# A minibinder for the DDI1-type domain of *Dreissena polymorpha*

The target is an aspartic peptidase DDI1-type domain-containing protein from the mussel *Dreissena polymorpha*; the sequence here may be only one domain of it. The binder is a 77-residue minibinder. Every structure on this page, and every gain, loss or lack of change, is a computed estimate, not a measurement, and whether any design really binds is unknown.

Target sequence: MTPKEEGQSVVICQVRSDSMFRIHVTLGDGLVVQAVIDTAAEVTLVSDRVFKKIPGDIPVLEHVSVMTAGRDLCMKGAIVGPVKIEIGGQTFTEKVCVAQIEDSMLLGLDFMRKHGIKIDIPRSTISIRDTVVSMSEEVVSDCLRVA

Starting binder: PSEEERLFQEMKRMRYLHVKALRRKGHRVEILGIFRDYIVILWDGEYYQVLFRKDKKGDWNFINIEITKKEAEELLQ

Backbone model:
């Protein structure tokens, strides 16, 4: 018997990259984290560490299994919400998945499709309706420095 | 004492009260730097810049902004 046949939801994401684009996202009131723009994530994920930092009591709605793209790792997660999410001055109320991921937050395809997010790679921006938000890029390694 | 000095002393107290409240809730918080308008902390293994602002109603608000290690090092210079 598989988790799918028991009615258990399965979330698949891919969370590794040498270089990743990030934006500032406010969760609840006054918690601003860096969220990775992750088109390989089917759902939006928040780390368990960040979830504990969000003020207020956010209900757990459903327990799920979170599966990586390689399918060699499976972790427990939970769908929680509603969570207040603010990006670029715009406010959203969403359900998100909480799991023990390395990043603070992955903004996934579910959010991007629902809200019509457009990604402009050459300009390192996203747009949400009429608002443009700059993405930052984290460098994974440094080169040797020479005098 | 000037009004600016009184506000600064109030802000200093609010900074410690905020950290104390986080620790009381079970969070691991280390203060890395204290500055006039913000503090830099390590909160459960992640770096944050914490801003303190008094709103129109006179209530203090705390904005906890996750920053990278490089950004924290730049602020701590």
């Amino acid at each position: 018997m598989t988790p799918k046949e028991e009615g258990q939801s399965v979330v698949i994401c891919q969370v590794r990259s040498d270089s990743m684009f990030r934006i500032h996202v406010t969760l609840g009131d006054g918690l601003v984290v860096q969220a990775v723009i992750d088109t390989a994530a089917e759902v939006t994920l928040v780390s368990d560490r960040v979830f504990k930092k969000i003020p207020g009591d956010i209900p757990v709605l459903e327990h799920v299994s979170v599966m990586t793209a390689g399918r060699d790792l499976c972790m427990k997660g939970a769908i929680v919400g509603p969570v207040k999410i603010e990006i670029g001055g715009q406010t959203f109320t969403e359900k998100v998945c909480v799991a023990q991921i390395e990043d603070s937050m992955l903004l996934g395809l579910d959010f991007m499709r629902k809200h019509g997010i457009k990604i402009d790679i050459p300009r390192s921006t996203i747009s949400i309706r009429d608002t443009v938000v700059s993405m930052s890029e984290e460098v994974v390694s440094d080169c040797l420095r020479v005098a | 004492p000037s009004e600016e000095e009184r506000l600064f002393q109030e802000m200093k107290r609010m900074r410690y009260l905020h950290v104390k409240a986080l620790r009381r809730k079970g969070h691991r918080v280390e203060i890395l730097g204290i500055f006039r308008d913000y503090i830099v902390i390590l909160w459960d293994g992640e770096y944050y810049q914490v801003l303190f602002r008094k709103d129109k109603k006179g209530d203090w608000n705390f904005i906890n902004i996750e920053i990278t290690k490089k950004e924290a090092e730049e602020l701590l210079q």

Each mutant is built on the parent, the best design so far, and replaces it only by scoring above it.

## The site on the target

The site combines an exposed strand, L31 to Q34, with a positively charged helical patch, R49, K52 and K53. G30 and S104 add loop contacts. In the starting model, the binder's H27 lies against K52 and K53, while W43 and Y48 both cover L31 and K53. E46 forms salt bridges with R49 and K53. On the binder's strand 4, the backbones of N64 and E66 hydrogen-bond to the target strand, I65 rests on V32, and the E66 side chain reaches the Q34 backbone and S104.

## The lysine patch and the strand edge

The first mutant carries H27F, L32I and Y48W. H27 touches K52 and K53, Y48 touches L31 and K53, and L32, on strand 1, has no steady target contact. The mutant scores above the starting design and becomes the parent. F27 keeps both lysine contacts, and W48 adds V33 to those of Y48. The larger aromatic surface of W48 may help, but the three mutations are not separated.

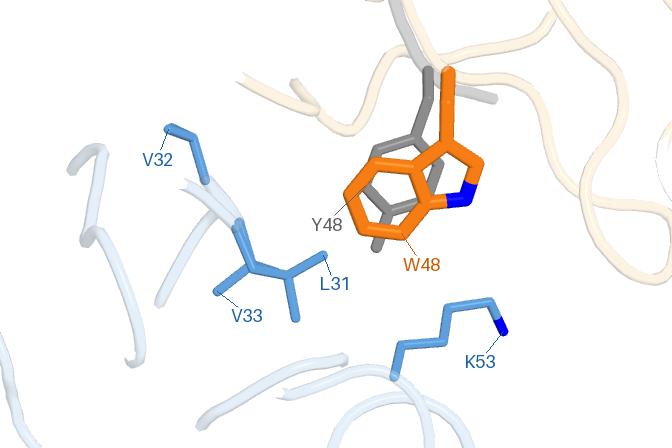
Y48W near target residues L31, V32, V33 and K53, with the old side chain in gray, the new one in orange and the target in blue. Here and below, any dashes link polar atoms that lie close in one sampled model; the text follows the consensus of the predictions, so the two can differ.

The next mutant combines R15F, on helix 1, with N64F, on strand 4. R15 has no steady target contact; N64 hydrogen-bonds to G30 and V32 through its backbone alone. This pair is predicted to improve binding, so it joins the parent. F64 keeps the backbone bonds, and F15 still touches nothing on the target. Nearby, I63 gains contact with G30, while E46 loses its salt bridge with K53 and keeps the one with R49. These contacts do not clearly explain the gain.

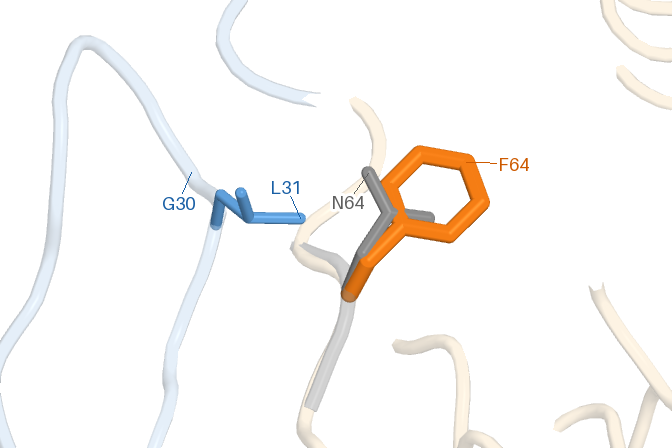
N64F near target residues G30 and L31.

## The aromatic pair over L31 and K53

W43H and F64L come next. W43, on strand 2, covers L31 and K53, and F64 offers the target its backbone bonds. The mutant scores far below the parent, which stays. H43 keeps K53 but loses L31, whereas L64 gains L31 and retains its backbone bonds. The smaller ring at 43 probably covers less of the site, and the new leucine contact does not make up the difference.

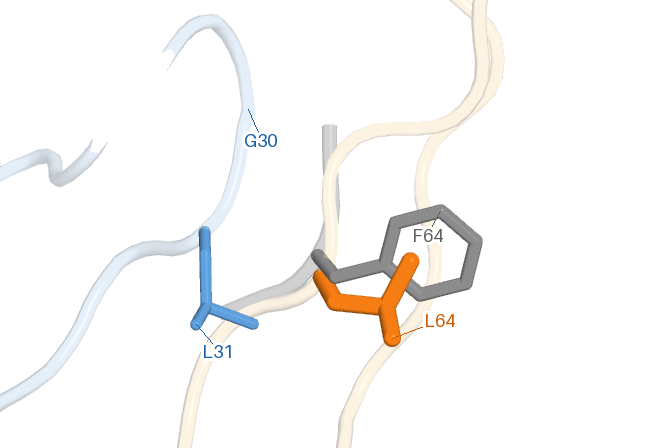
F64L near target residues G30 and L31.

Another mutant joins F27Y, D44R and W48R. In the parent, F27 touches K52 and K53, D44 forms a salt bridge with K52, and W48 spans L31, V33 and K53. A large predicted loss follows, and the parent stands. The model finds no reliable placement for this binder, so no new contacts can be read. Two added arginines facing a lysine-rich patch likely bring charge repulsion.

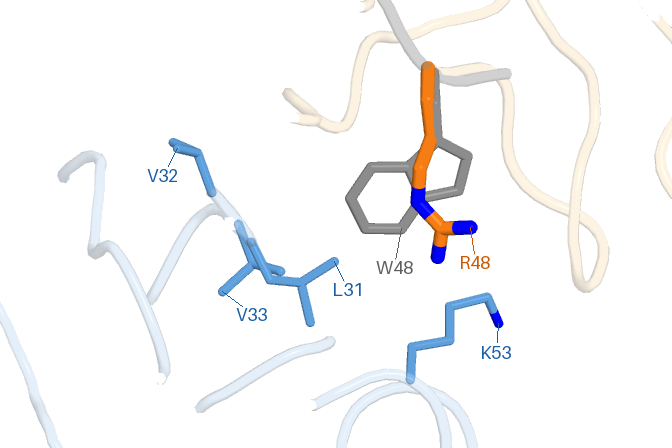
W48R, laid onto the parent's pose, near target residues L31, V32, V33 and K53.

F27H, W43F and W48Y then change all three aromatic positions at once. The parent residues cover K52 and K53 from 27, L31 and K53 from 43, and L31, V33 and K53 from 48. This mutant is predicted to weaken binding, though not drastically, and is not carried forward. H27 keeps both lysines, F43 loses L31 but gains a hydrogen bond from its backbone to K53, and Y48 bonds to K53 while losing V33. E46 also regains its salt bridge with K53. More polar contacts do not compensate, perhaps because the smaller rings cover less nonpolar surface.

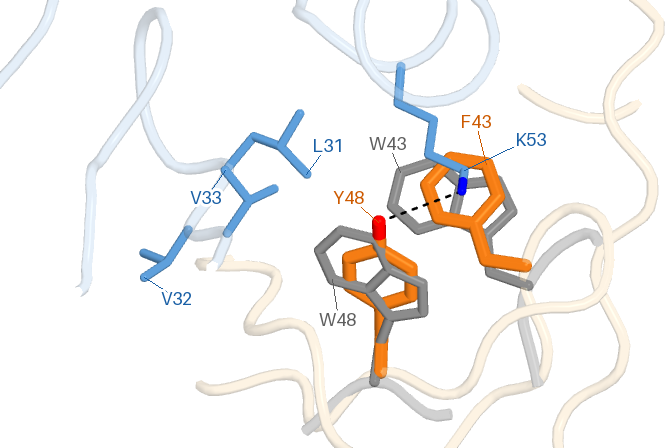
W48Y and W43F near target residues L31, V32, V33 and K53.

## Strand 4 and the reach to S104

F64Y is paired with E66V. E66 does several jobs: its backbone bonds to V32, and its side chain lies on V33 and hydrogen-bonds to the Q34 backbone and to S104. The mutant falls far below the parent, which remains in place. Y64 keeps the backbone bonds, and V66 keeps V32 and V33 but loses both side-chain hydrogen bonds. Valine has no polar group with which to replace them, a likely part of the loss.

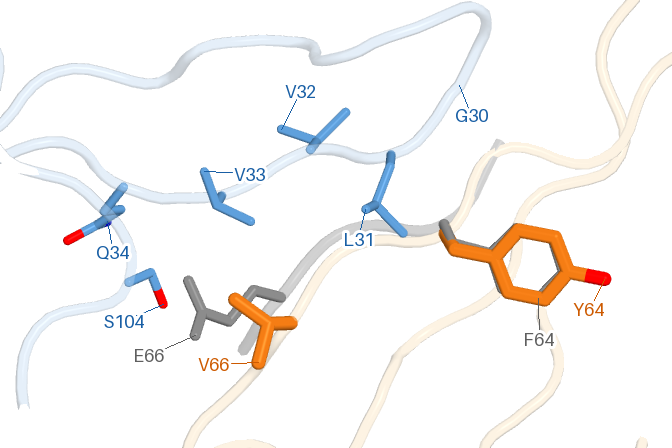
E66V and F64Y near target residues G30, L31, V32, V33, Q34 and S104.

F64V and E66M test the same two positions, where F64 supplies backbone bonds and E66 reaches Q34 and S104. Binding is predicted to be impaired, by a moderate margin, and the parent is kept. V64 gains contact with L31. M66 still covers V33 but, like V66, makes neither side-chain hydrogen bond. Methionine is closer to glutamate in length, so lost polarity seems a better explanation than lost size.

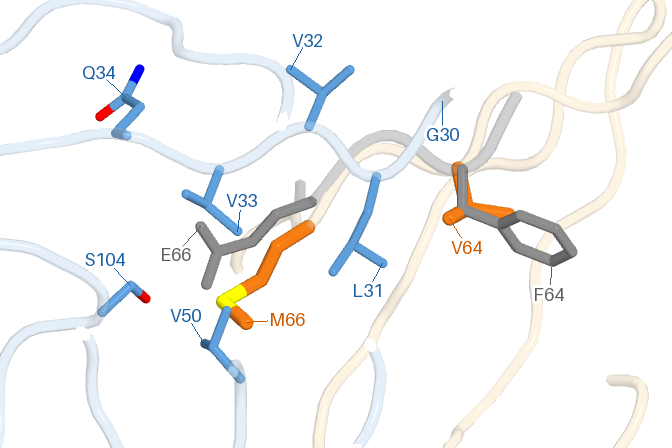
E66M and F64V near target residues G30, L31, V32, V33, Q34, V50 and S104.

With E46R, I65R and E66L, three neighboring contacts change together: the E46 salt bridge with R49, the I65 contact with V32, and the E66 network. The mutant scores far below the parent and is dropped. Its position on the target is not reliably predicted, so the new side chains cannot be assigned partners. R46 would place positive charge where E46 meets R49, a plausible source of repulsion.

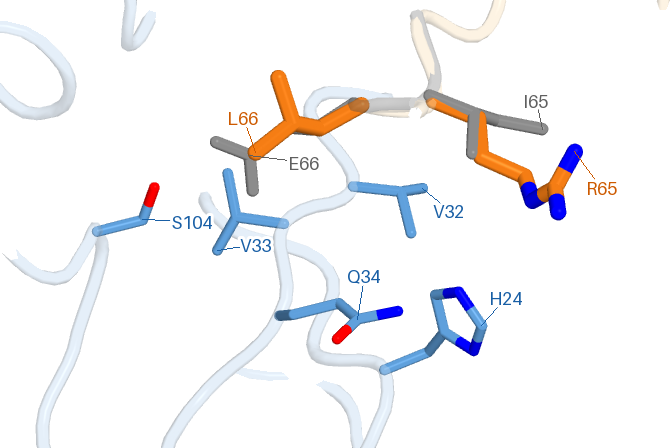
E66L and I65R, laid onto the parent's pose, near target residues H24, V32, V33, Q34 and S104.

E46V, I63V and E66D are smaller changes. E46 pairs with R49, I63 touches G30, and E66 bonds to both the Q34 backbone and S104. Even so, the predicted loss is large, and the parent holds. V46 only grazes R49, V63 keeps G30, and D66 keeps S104 but loses Q34. Aspartate has the same charge as glutamate on a shorter side chain, which may explain the lost reach.

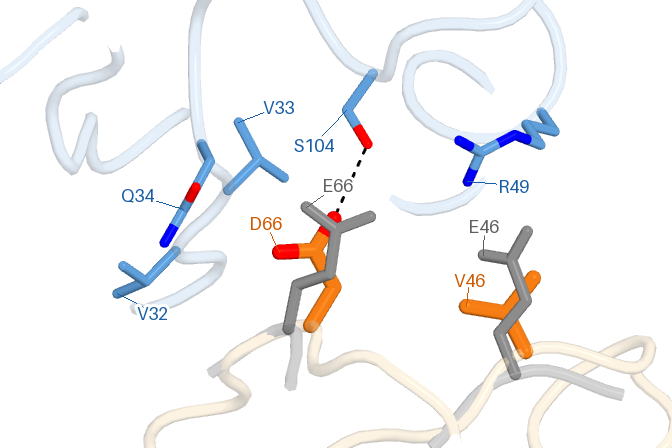
E66D and E46V near target residues V32, V33, Q34, R49 and S104.

## The charged edge and its aromatic neighbors

F27H, D44E and E46F alter the side facing the helical patch. F27 lies on K52 and K53, D44 pairs with K52, and E46 pairs with R49. This combination is predicted to weaken binding severely, leaving the parent unchanged. The model does not settle on a binding arrangement. E46F removes a negative charge opposite R49, which may contribute, while D44E preserves the charge.

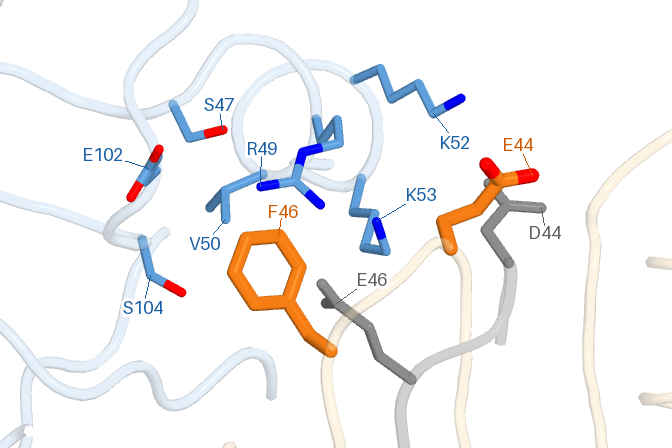
E46F and D44E near target residues S47, R49, V50, K52, K53, E102 and S104.

F27Q and W43E replace two aromatics, one resting on K52 and K53, the other on L31 and K53. The result is far below the parent, which stays. Q27 has no steady target contact. E43 forms a salt bridge with K53 but loses L31, and E66 loses V33. The new charge pair apparently cannot replace the lost aromatic surface.

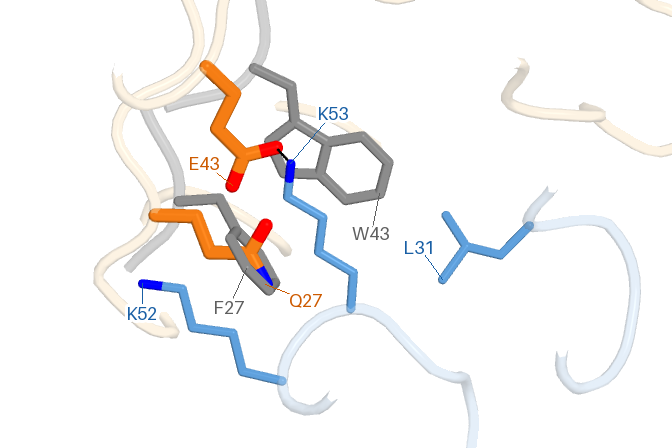
W43E and F27Q near target residues L31, K52 and K53.

W43D arrives with F64V, again changing the cover over L31 and K53 and the residue that backbone-bonds to G30 and V32. A large predicted loss results, and the parent is retained. D43 forms a salt bridge with K53, and V64 touches L31, yet the binder shifts and E66 loses V33. As with E43, charge seems a poor substitute for the tryptophan's broad nonpolar surface.

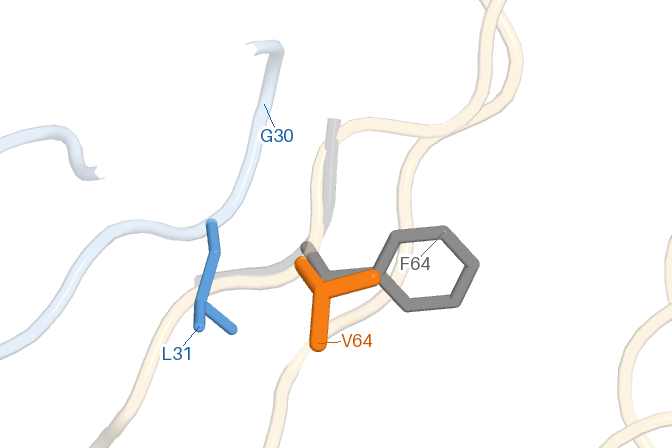
F64V near target residues G30 and L31.

The next pair is W43E and F62T. W43 contacts L31 and K53; F62, on strand 4, makes only marginal contact with G30. The mutant is predicted to impair binding strongly, so it is set aside. No dependable pose emerges, and the contacts cannot show which mutation matters more. Loss of aromatic surface at 43 is a reasonable suspect.

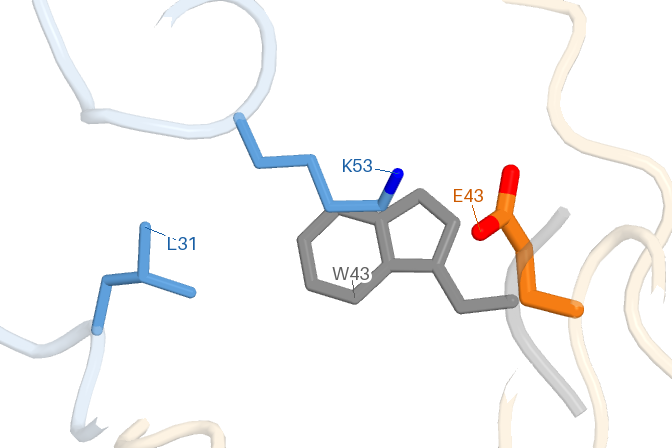
W43E near target residues L31 and K53.

## From F62 to E66

W43F, F62K and E66D affect the aromatic cover over L31 and K53, the slight F62 contact with G30, and the E66 bonds to Q34 and S104. Again the score drops far below that of the parent, which remains. The predicted binder has no trustworthy position. The shorter acid at 66 may contribute, but the three effects cannot be separated.

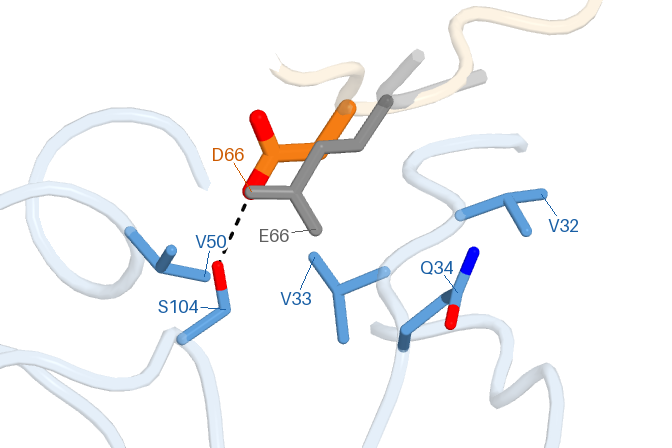
E66D near target residues V32, V33, Q34, V50 and S104.

F62H and I65L leave E66 alone. F62 grazes G30, and I65 rests on V32. The mutant scores below the parent, a plain rather than large drop, and is not adopted. H62 still grazes G30 and L65 still touches V32, but the unchanged I63 loses G30. That single lost contact is thin evidence, so the cause remains unclear.

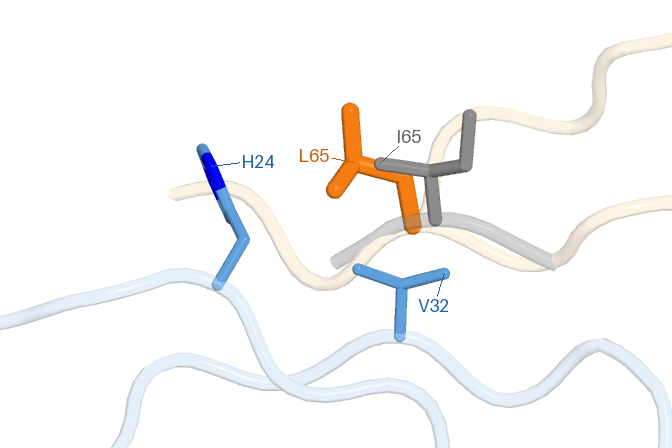
I65L near target residues H24 and V32.

F27Y and E66Q each make a modest chemical change, at the residue over K52 and K53 and at the one reaching Q34 and S104. Binding is nevertheless predicted to be much weaker, and the parent stays. The binder adopts a different pose: Y27 has no steady contact, and Q66 now bonds to S9. Glutamine is similar in size to glutamate but uncharged, so the lost charge may matter, although F27Y could also contribute.

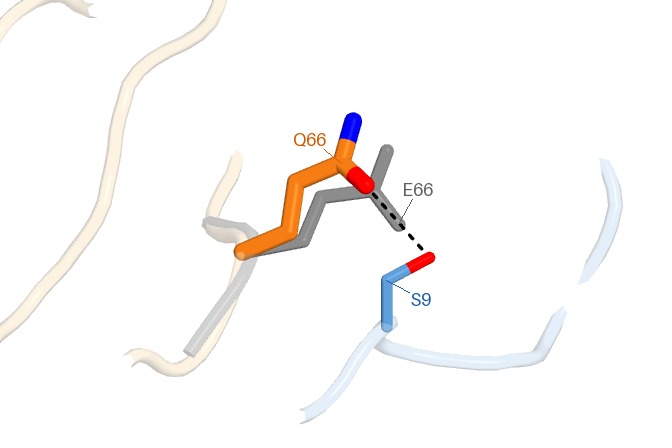
E66Q near target residue S9, with the parent binder laid onto the new pose.

## The best design

The overall best is the parent set by the second mutant, carrying H27F, L32I, Y48W, R15F and N64F. It scores far above the starting design, and its interface is predicted with confidence.

Final binder: PSEEERLFQEMKRMFYLHVKALRRKGFRVEIIGIFRDYIVILWDGEYWQVLFRKDKKGDWNFIFIEITKKEAEELLQ

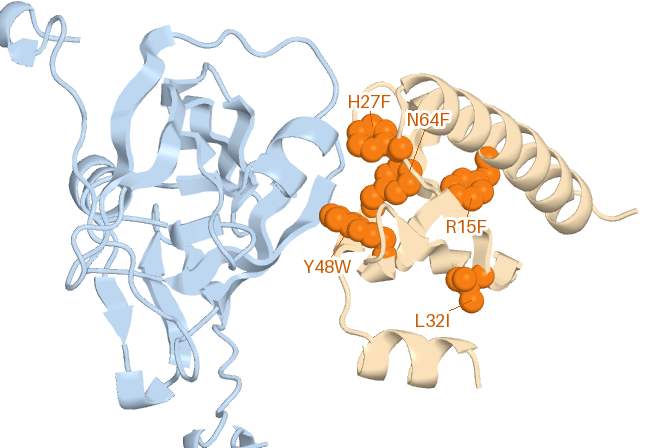
The whole final complex, with the target in pale blue, the binder in pale orange and the side chains that differ from the start as orange spheres.

## What this target wants from a binder

The predictions favor broad aromatics over L31 and the lysine patch: F at 27 and W at 43 and 48. At 43, H, F, E and D all appear in weaker mutants, and wherever a pose is resolved, L31 is lost. A salt bridge with K53 does not rescue E43 or D43.

They also favor acids facing the positive patch, D44 toward K52 and E46 toward R49. Arginine at 44, 46 or 48 is best avoided, though it is never tested alone.

On strand 4, E66 is the residue to keep. V, M, L, D and Q all accompany predicted losses, and none keeps both the Q34 and S104 bonds in a resolved pose. I65 suits the nonpolar contact with V32. F64 is favored over L, V and Y, but its side chain has no clear contact to explain why. Since every mutant combines mutations, these are preferences for whole sets, not proven effects of single residues.